Designing a minibinder for the CBM20 domain of rice DPE2

An exposed tyrosine on a β-strand marks the binding site on this target, the CBM20 domain of the rice 4-alpha-glucanotransferase DPE2.

Target sequence: SLEPEDIVVQFIVSCPRLGAGSTVVVTGSNPQLGRWQTQDGLKLNYVGDSIWKANCLLRKSEFPIKYKYCKISEAGVSSLEFGPNREADVDLSSPKPSRYVLLSDGALRESPWRG

Starting minibinder, 66 residues: NDDGSNRVEITIYEKKDDNGVTYKVIVIVKKGGKETKKTYTTRVKSESEKPLVVAKAMRIAHEALQ

This is the structural model for those sequences.
Amino acid sequence: SLEPEDIVVQFIVSCPRLGAGSTVVVTGSNPQLGRWQTQDGLKLNYVGDSIWKANCLLRKSEFPIKYKYCKISEAGVSSLEFGPNREADVDLSSPKPSRYVLLSDGALRESPWRG
Amino acid sequence: NDDGSNRVEITIYEKKDDNGVTYKVIVIVKKGGKETKKTYTTRVKSESEKPLVVAKAMRIAHEALQ
Repeated sequence: SLEPEDIVVQFIVSCPRLGAGSTVVVTGSNPQLGRWQTQDGLKLNYVGDSIWKANCLLRKSEFPIKYKYCKISEAGVSSLEFGPNREADVDLSSPKPSRYVLLSDGALRESPWRG
Repeated sequence: NDDGSNRVEITIYEKKDDNGVTYKVIVIVKKGGKETKKTYTTRVKSESEKPLVVAKAMRIAHEALQ
């Protein structure tokens, strides 16, 4: 049922020092990631071992994507990960479409002073 | 940080015939600057079983990322 230009993207991030009641979202430049508005970002689900995941349907034309992970406290306070925007691309020169892309991004990058 | 970032691409091809559906699955893993590829086929009785084919491909992908 996927169209040839559709790509299901799975975001995978570790967040081992997350406070009780907090959640993780991913936000980025494209609409599916909330256009850099964390309140509109893609909410991740906790799957154990400090790992958070979510799937998102994108089109090839939206790549490359730029994004960051964000912690949302129980009170609703957002905190974007430290460091530069993450990027993901797909090989658009190949006629063969990728249908599923998993982005295993390691740990959410914490500020060195508030780790 | 590319050293902390790993990628998997899964492509699933579908061929239907009178007796069922054959899926060809290609899993490409990019980990630590190294690329590996696993290809396999599986056959099911109908398209309604495609979620099982996707689940297996995802399991292979997650195992490769560990």

All structures and binding outcomes here are computed predictions, not measurements.

The binder's first strand pairs with the target's, N6, V8 and I10 forming backbone hydrogen bonds to target S104, L102 and Y100. Its helix lays V54, M58, A61 and L65 over those same target residues. Each mutant is built on the best design so far, the incumbent.

Mutant 1. N6→I + E9→Q + K50→F changes two first-strand residues and one in the helix, where K50 grazes target S1. Carrying these, the binder is predicted to attach less firmly. F50 reaches target Y100, but the pose shifts and binder V8 pairs with target S104 instead of L102, suggesting that slipped strand alignment is the cost.

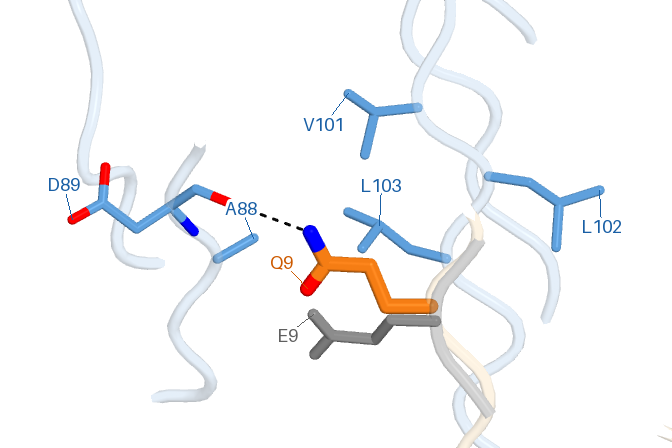
E9→Q near target D89, V101 and L103, with the incumbent overlaid on the new pose, the old side chain gray, the new orange and target residues blue. Here and below, any dashes link polar atoms that lie close in one sampled model; only those that persist from model to model count as bonds in the text.

Mutant 2. S5→Y + I12→F puts rings at a loop position skirting target D105 and a strand position resting on target Y100. Predicted affinity falls far below the incumbent's. No reliable pose emerges; either bulky ring might crowd the interface.

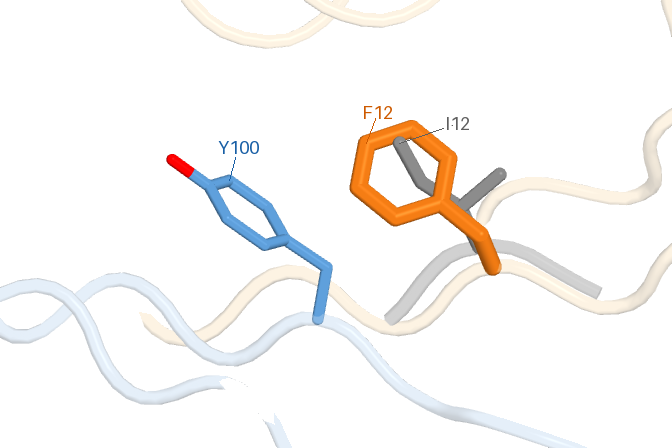
I12→F beside target Y100, with the incumbent overlaid.

Mutant 3. N6→Q + V8→W + Y13→D + A61→T alters two strand-pairing residues, a tyrosine near target K96 and an alanine against target L102. Relative to the incumbent, this is modelled as a far poorer binder. Its placement is uncertain. Tryptophan may be too large here, though no mutation is isolated.

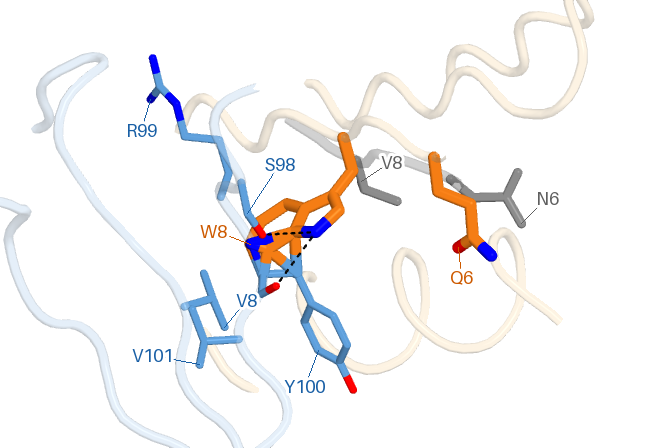
V8→W + N6→Q with the target's V8 and S98 to V101, incumbent overlaid.

Mutant 4. T11→V + K50→Y + L65→T replaces residues touching target K96, S1 (faintly), and L102 and S104, respectively. The binder is expected to attach much less firmly. Y50 meets target Y100, T65 loses steady contact, and the strand slips as in mutant 1. Both mutants have a ring at binder position 50, which may pull the pose out of alignment.

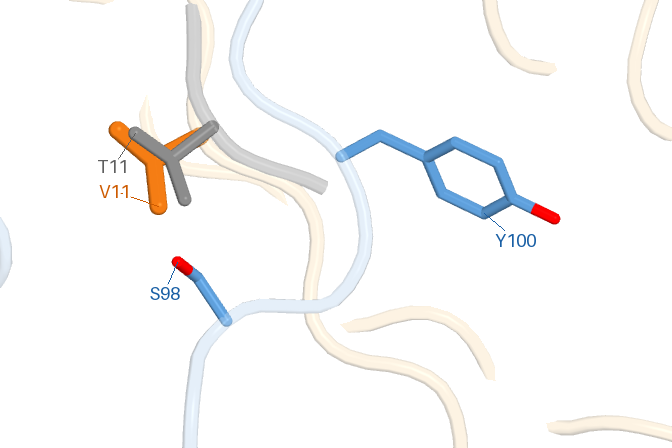
T11→V near target S98 and Y100, incumbent overlaid.

Mutant 5. R7→M + V8→M + E9→F rewrites the middle of the pairing strand, where R7 forms a salt bridge with target D105 and a hydrogen bond to the target's E87 backbone. Computed affinity declines steeply. The binder finds no dependable position, plausibly in part because methionine cannot replace arginine's polar links.

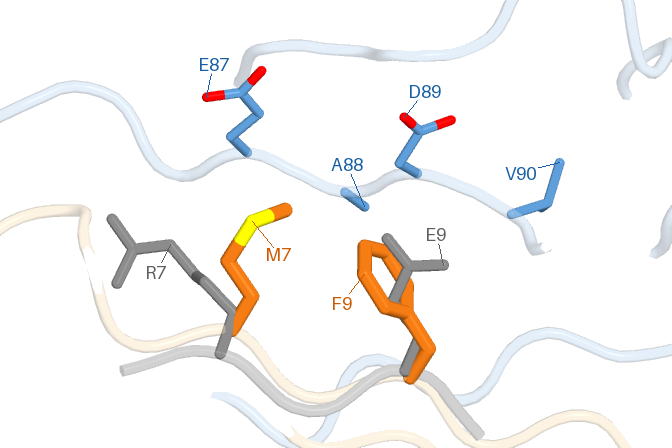
R7→M + E9→F with target E87 to V90, incumbent overlaid.

Mutant 6. G4→D + T11→D adds acids at a loop position brushing target D105 and a strand position against target K96. The result is a better predicted binder and becomes the incumbent. D11 forms a salt bridge with target R99 while D4 stays peripheral, so the new charge pair is the likelier, though unproven, cause.

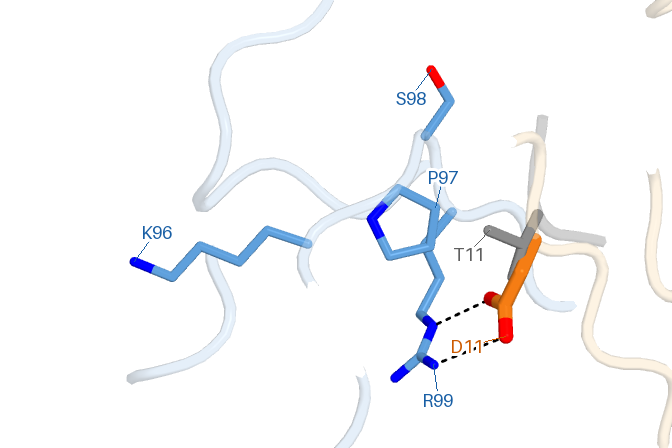
T11→D beside target K96 to R99.

Mutant 7. N1→F + V8→L + I10→N changes the free terminus and the residues paired with target L102 and Y100. The binder is predicted to hold far less firmly. No trustworthy pose results; polar asparagine may be a poor substitute for isoleucine against the target's tyrosine ring.

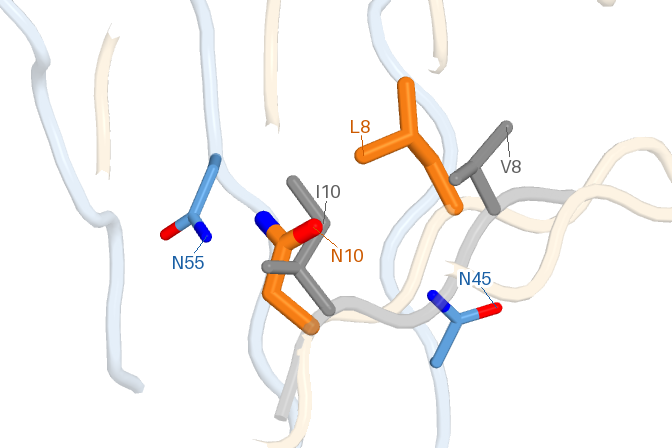
I10→N + V8→L with target N45 and N55, incumbent overlaid.

Mutant 8. R7→I + E9→F + H62→L removes R7's links to target Y67, E87 and D105, a glutamate near target V101, and H62's hydrogen bond to target Q10. Predicted affinity drops sharply. All three replacements find hydrophobic partners, including target V101 and L102, but binder D11 loses its salt bridge. Extra greasy contact apparently cannot repay the lost polar bonds.

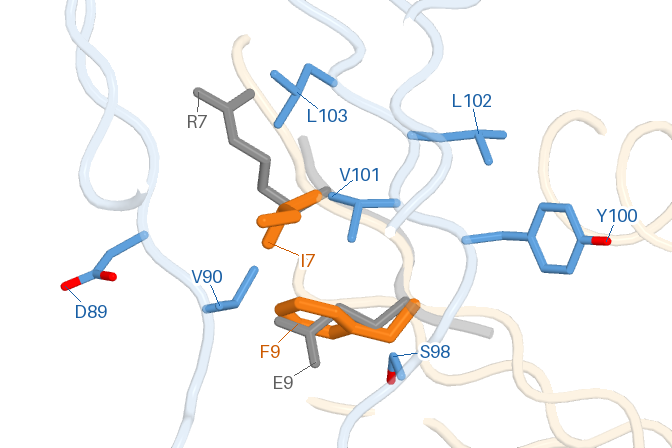
R7→I + E9→F among target V90, S98, V101 and L103.

Mutant 9. N6→I + E9→Q changes the backbone partner of target S104 and a residue skimming target Y100 and V101. The modelled binder is about equivalent to the incumbent, which stays. I6 keeps the backbone bond and Q9 leans on target R99. This points to K50→F as mutant 1's problem, although the background now differs.

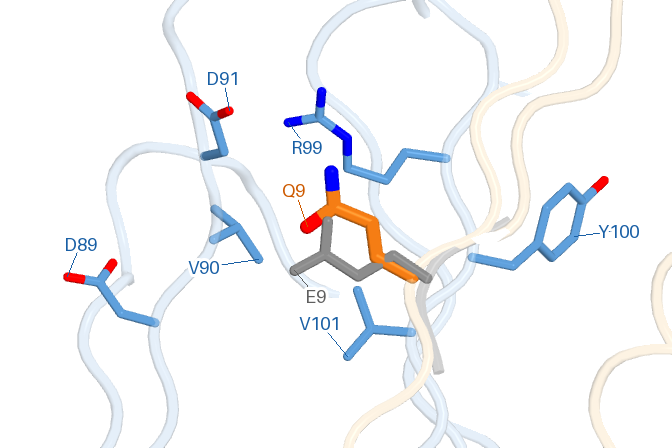
E9→Q near target D91, R99 and V101.

Mutant 10. N1→Q + N6→D + V54→L alters the free terminus, the partner of target S104 and a helix contact with target Y100. The binder is expected to attach about as firmly, so nothing is kept. Q1 reaches target R109, and D6 and L54 retain their roles. Lost packing by binder I12 and A61 may offset the gains.

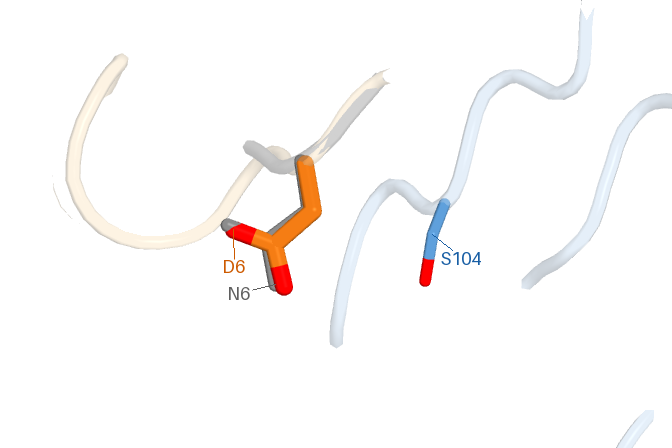
N6→D beside target S104.

Mutant 11. N6→I + V44→D changes that same strand position and a third-strand residue away from the target. Predicted affinity is essentially level, and the incumbent remains. I6 still pairs with target S104; a bond made through the backbone probably tolerates varied side chains.

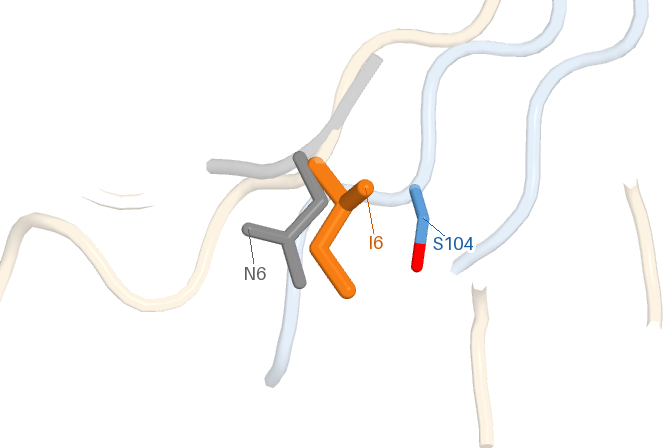
N6→I beside target S104.

Mutant 12. N1→T + I10→D + D11→Q + L65→Y changes the terminus and residues contacting target Y100, R99, L102 and S104. This makes a far poorer predicted binder, with no convincing pose. Placing a charge against the target's tyrosine and removing the salt bridge are both plausible causes.

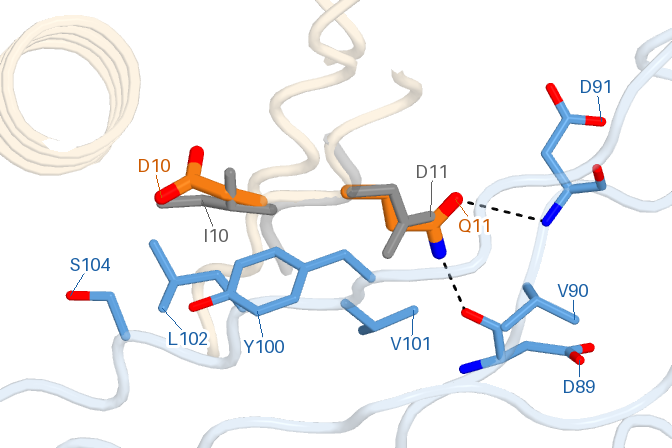
D11→Q + I10→D with target D89 to D91 and Y100 to L102, incumbent overlaid.

Mutant 13. N6→D + D11→T + V54→I + L65→R alters contacts with target S104, R99, Y100 and L102. The binder is predicted to attach far less firmly, and its position is unresolved. D6 is tolerated in mutant 10, so suspicion falls more on the missing salt bridge or the helix changes, especially arginine beside a target leucine.

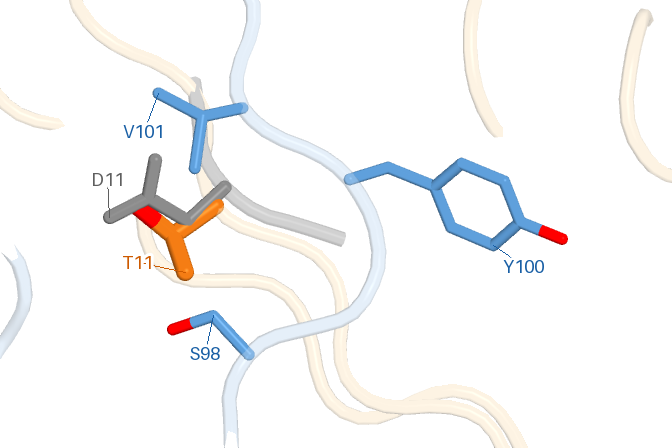
D11→T with target S98, Y100 and V101, incumbent overlaid.

Mutant 14. N6→I + E9→Q + A61→G repeats mutant 9 and also removes a helix methyl group that touches target L102. Computed affinity improves slightly, making this the incumbent. Q9 now hydrogen-bonds to the backbone of target D91, while G61 scarcely reaches target L102. Only A61→G separates this from mutant 9, so the smaller residue may let the interface settle differently.

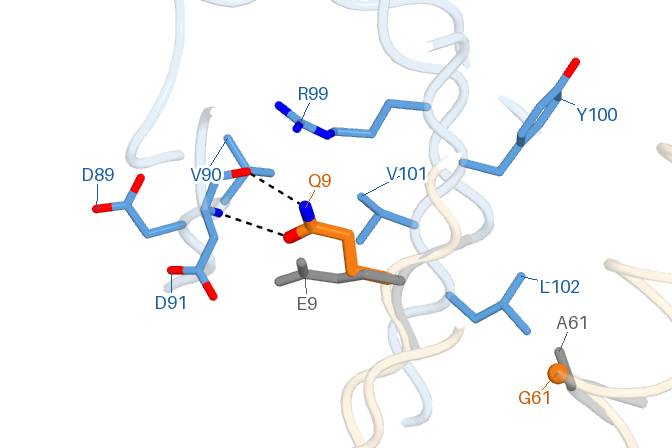
E9→Q + A61→G near target D91, R99 and L102.

Mutant 15. Y13→R + K30→R + R59→A + E63→A replaces a strand residue lying on target P95 and P97, plus three without steady target contact. The predicted binder is better than the incumbent, and all four mutations carry forward. R13 keeps both proline contacts, while binder D11 and I28 gain packing against target R99 and D91, respectively. These contacts do not reveal which mutation helps.

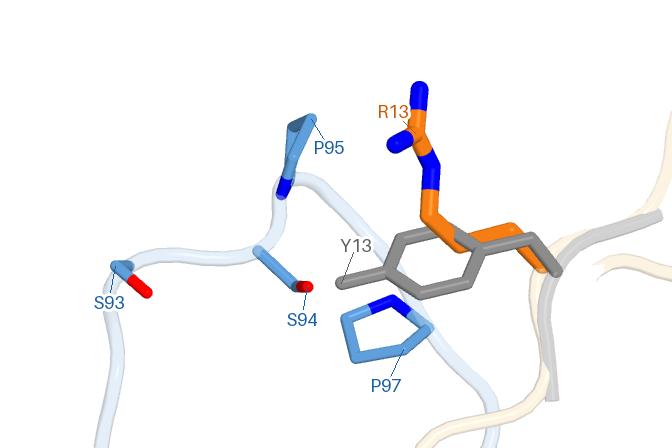
Y13→R beside target S93, S94, P95 and P97.

Mutant 16. I6→Q + R7→M + V8→W + Q9→L replaces consecutive strand residues bonded to target S104, D105, L102 and D91. The binder is expected to grip much less firmly. No credible pose remains, probably reflecting lost polar anchors, tryptophan's bulk, or both.

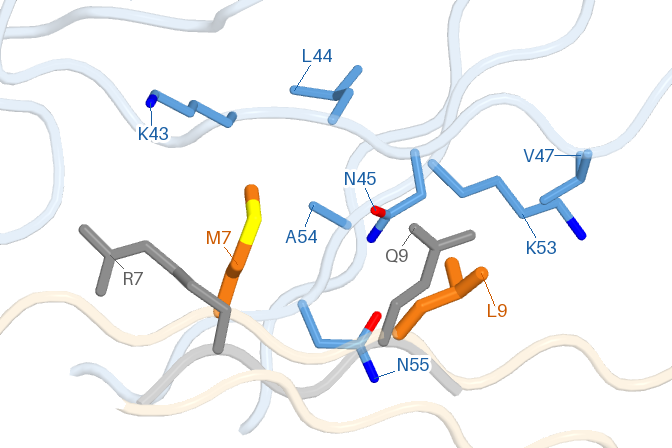
R7→M + Q9→L with target K43 to N45 and K53 to N55, incumbent overlaid.

Mutant 17. I6→N + H62→Q restores the original partner of target S104 and replaces the histidine touching target Q10 and L102. Predicted affinity declines from the incumbent's. The pose changes, leaving both new residues only glancing contacts. Since N6 pairs normally in earlier designs, losing histidine is the likelier cause.

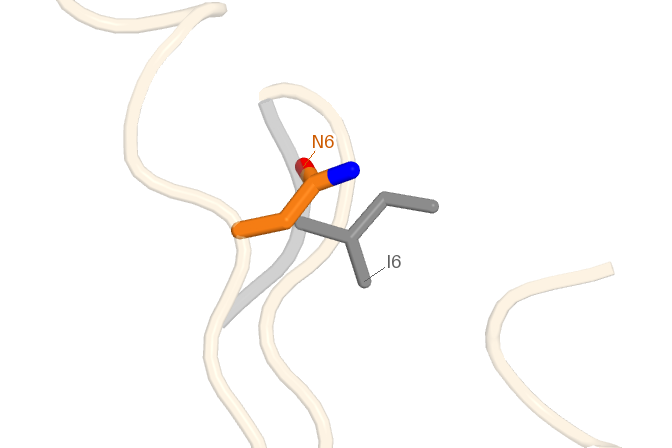
I6→N with the incumbent overlaid and no target residue drawn.

The best design overall is mutant 15, predicted to bind far better than the start. It carries G4→D + N6→I + E9→Q + T11→D + Y13→R + K30→R + R59→A + A61→G + E63→A.

Final sequence: NDDDSIRVQIDIREKKDDNGVTYKVIVIVRKGGKETKKTYTTRVKSESEKPLVVAKAMAIGHAALQ

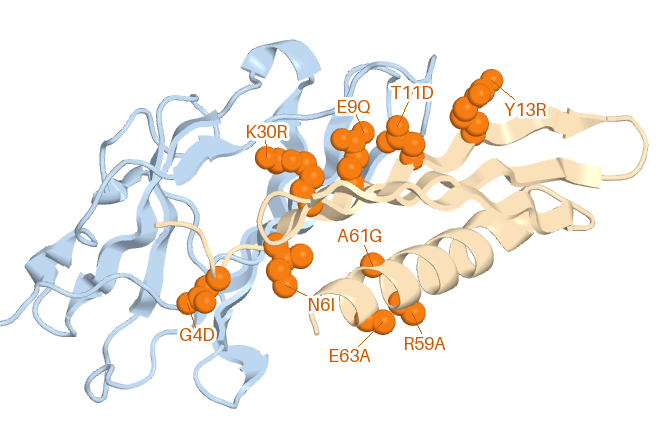
The whole final complex, target pale blue and binder pale orange, with side chains that differ from the start as orange spheres.

The predictions favor a binder strand whose positions 6, 8, 10 and 12 pair with the backbone of target S104, L102, Y100 and S98. Position 6 accepts several side chains, while the best designs keep valine or isoleucine at the other three. Between them, polar residues are favored: arginine at 7 for target D105, glutamine at 9 for target D91, and aspartate at 11 for target R99. On the helix, hydrophobic V54, M58 and L65 cover target Y100, L102 and S104, position 61 stays small, and H62 bonds to target Q10.

The predictions disfavor larger residues at binder positions 8 and 12, polar ones at 10 and 65, rings at 50, and replacement of R7 or H62. Each of these warnings is inferred from mutants with several changes.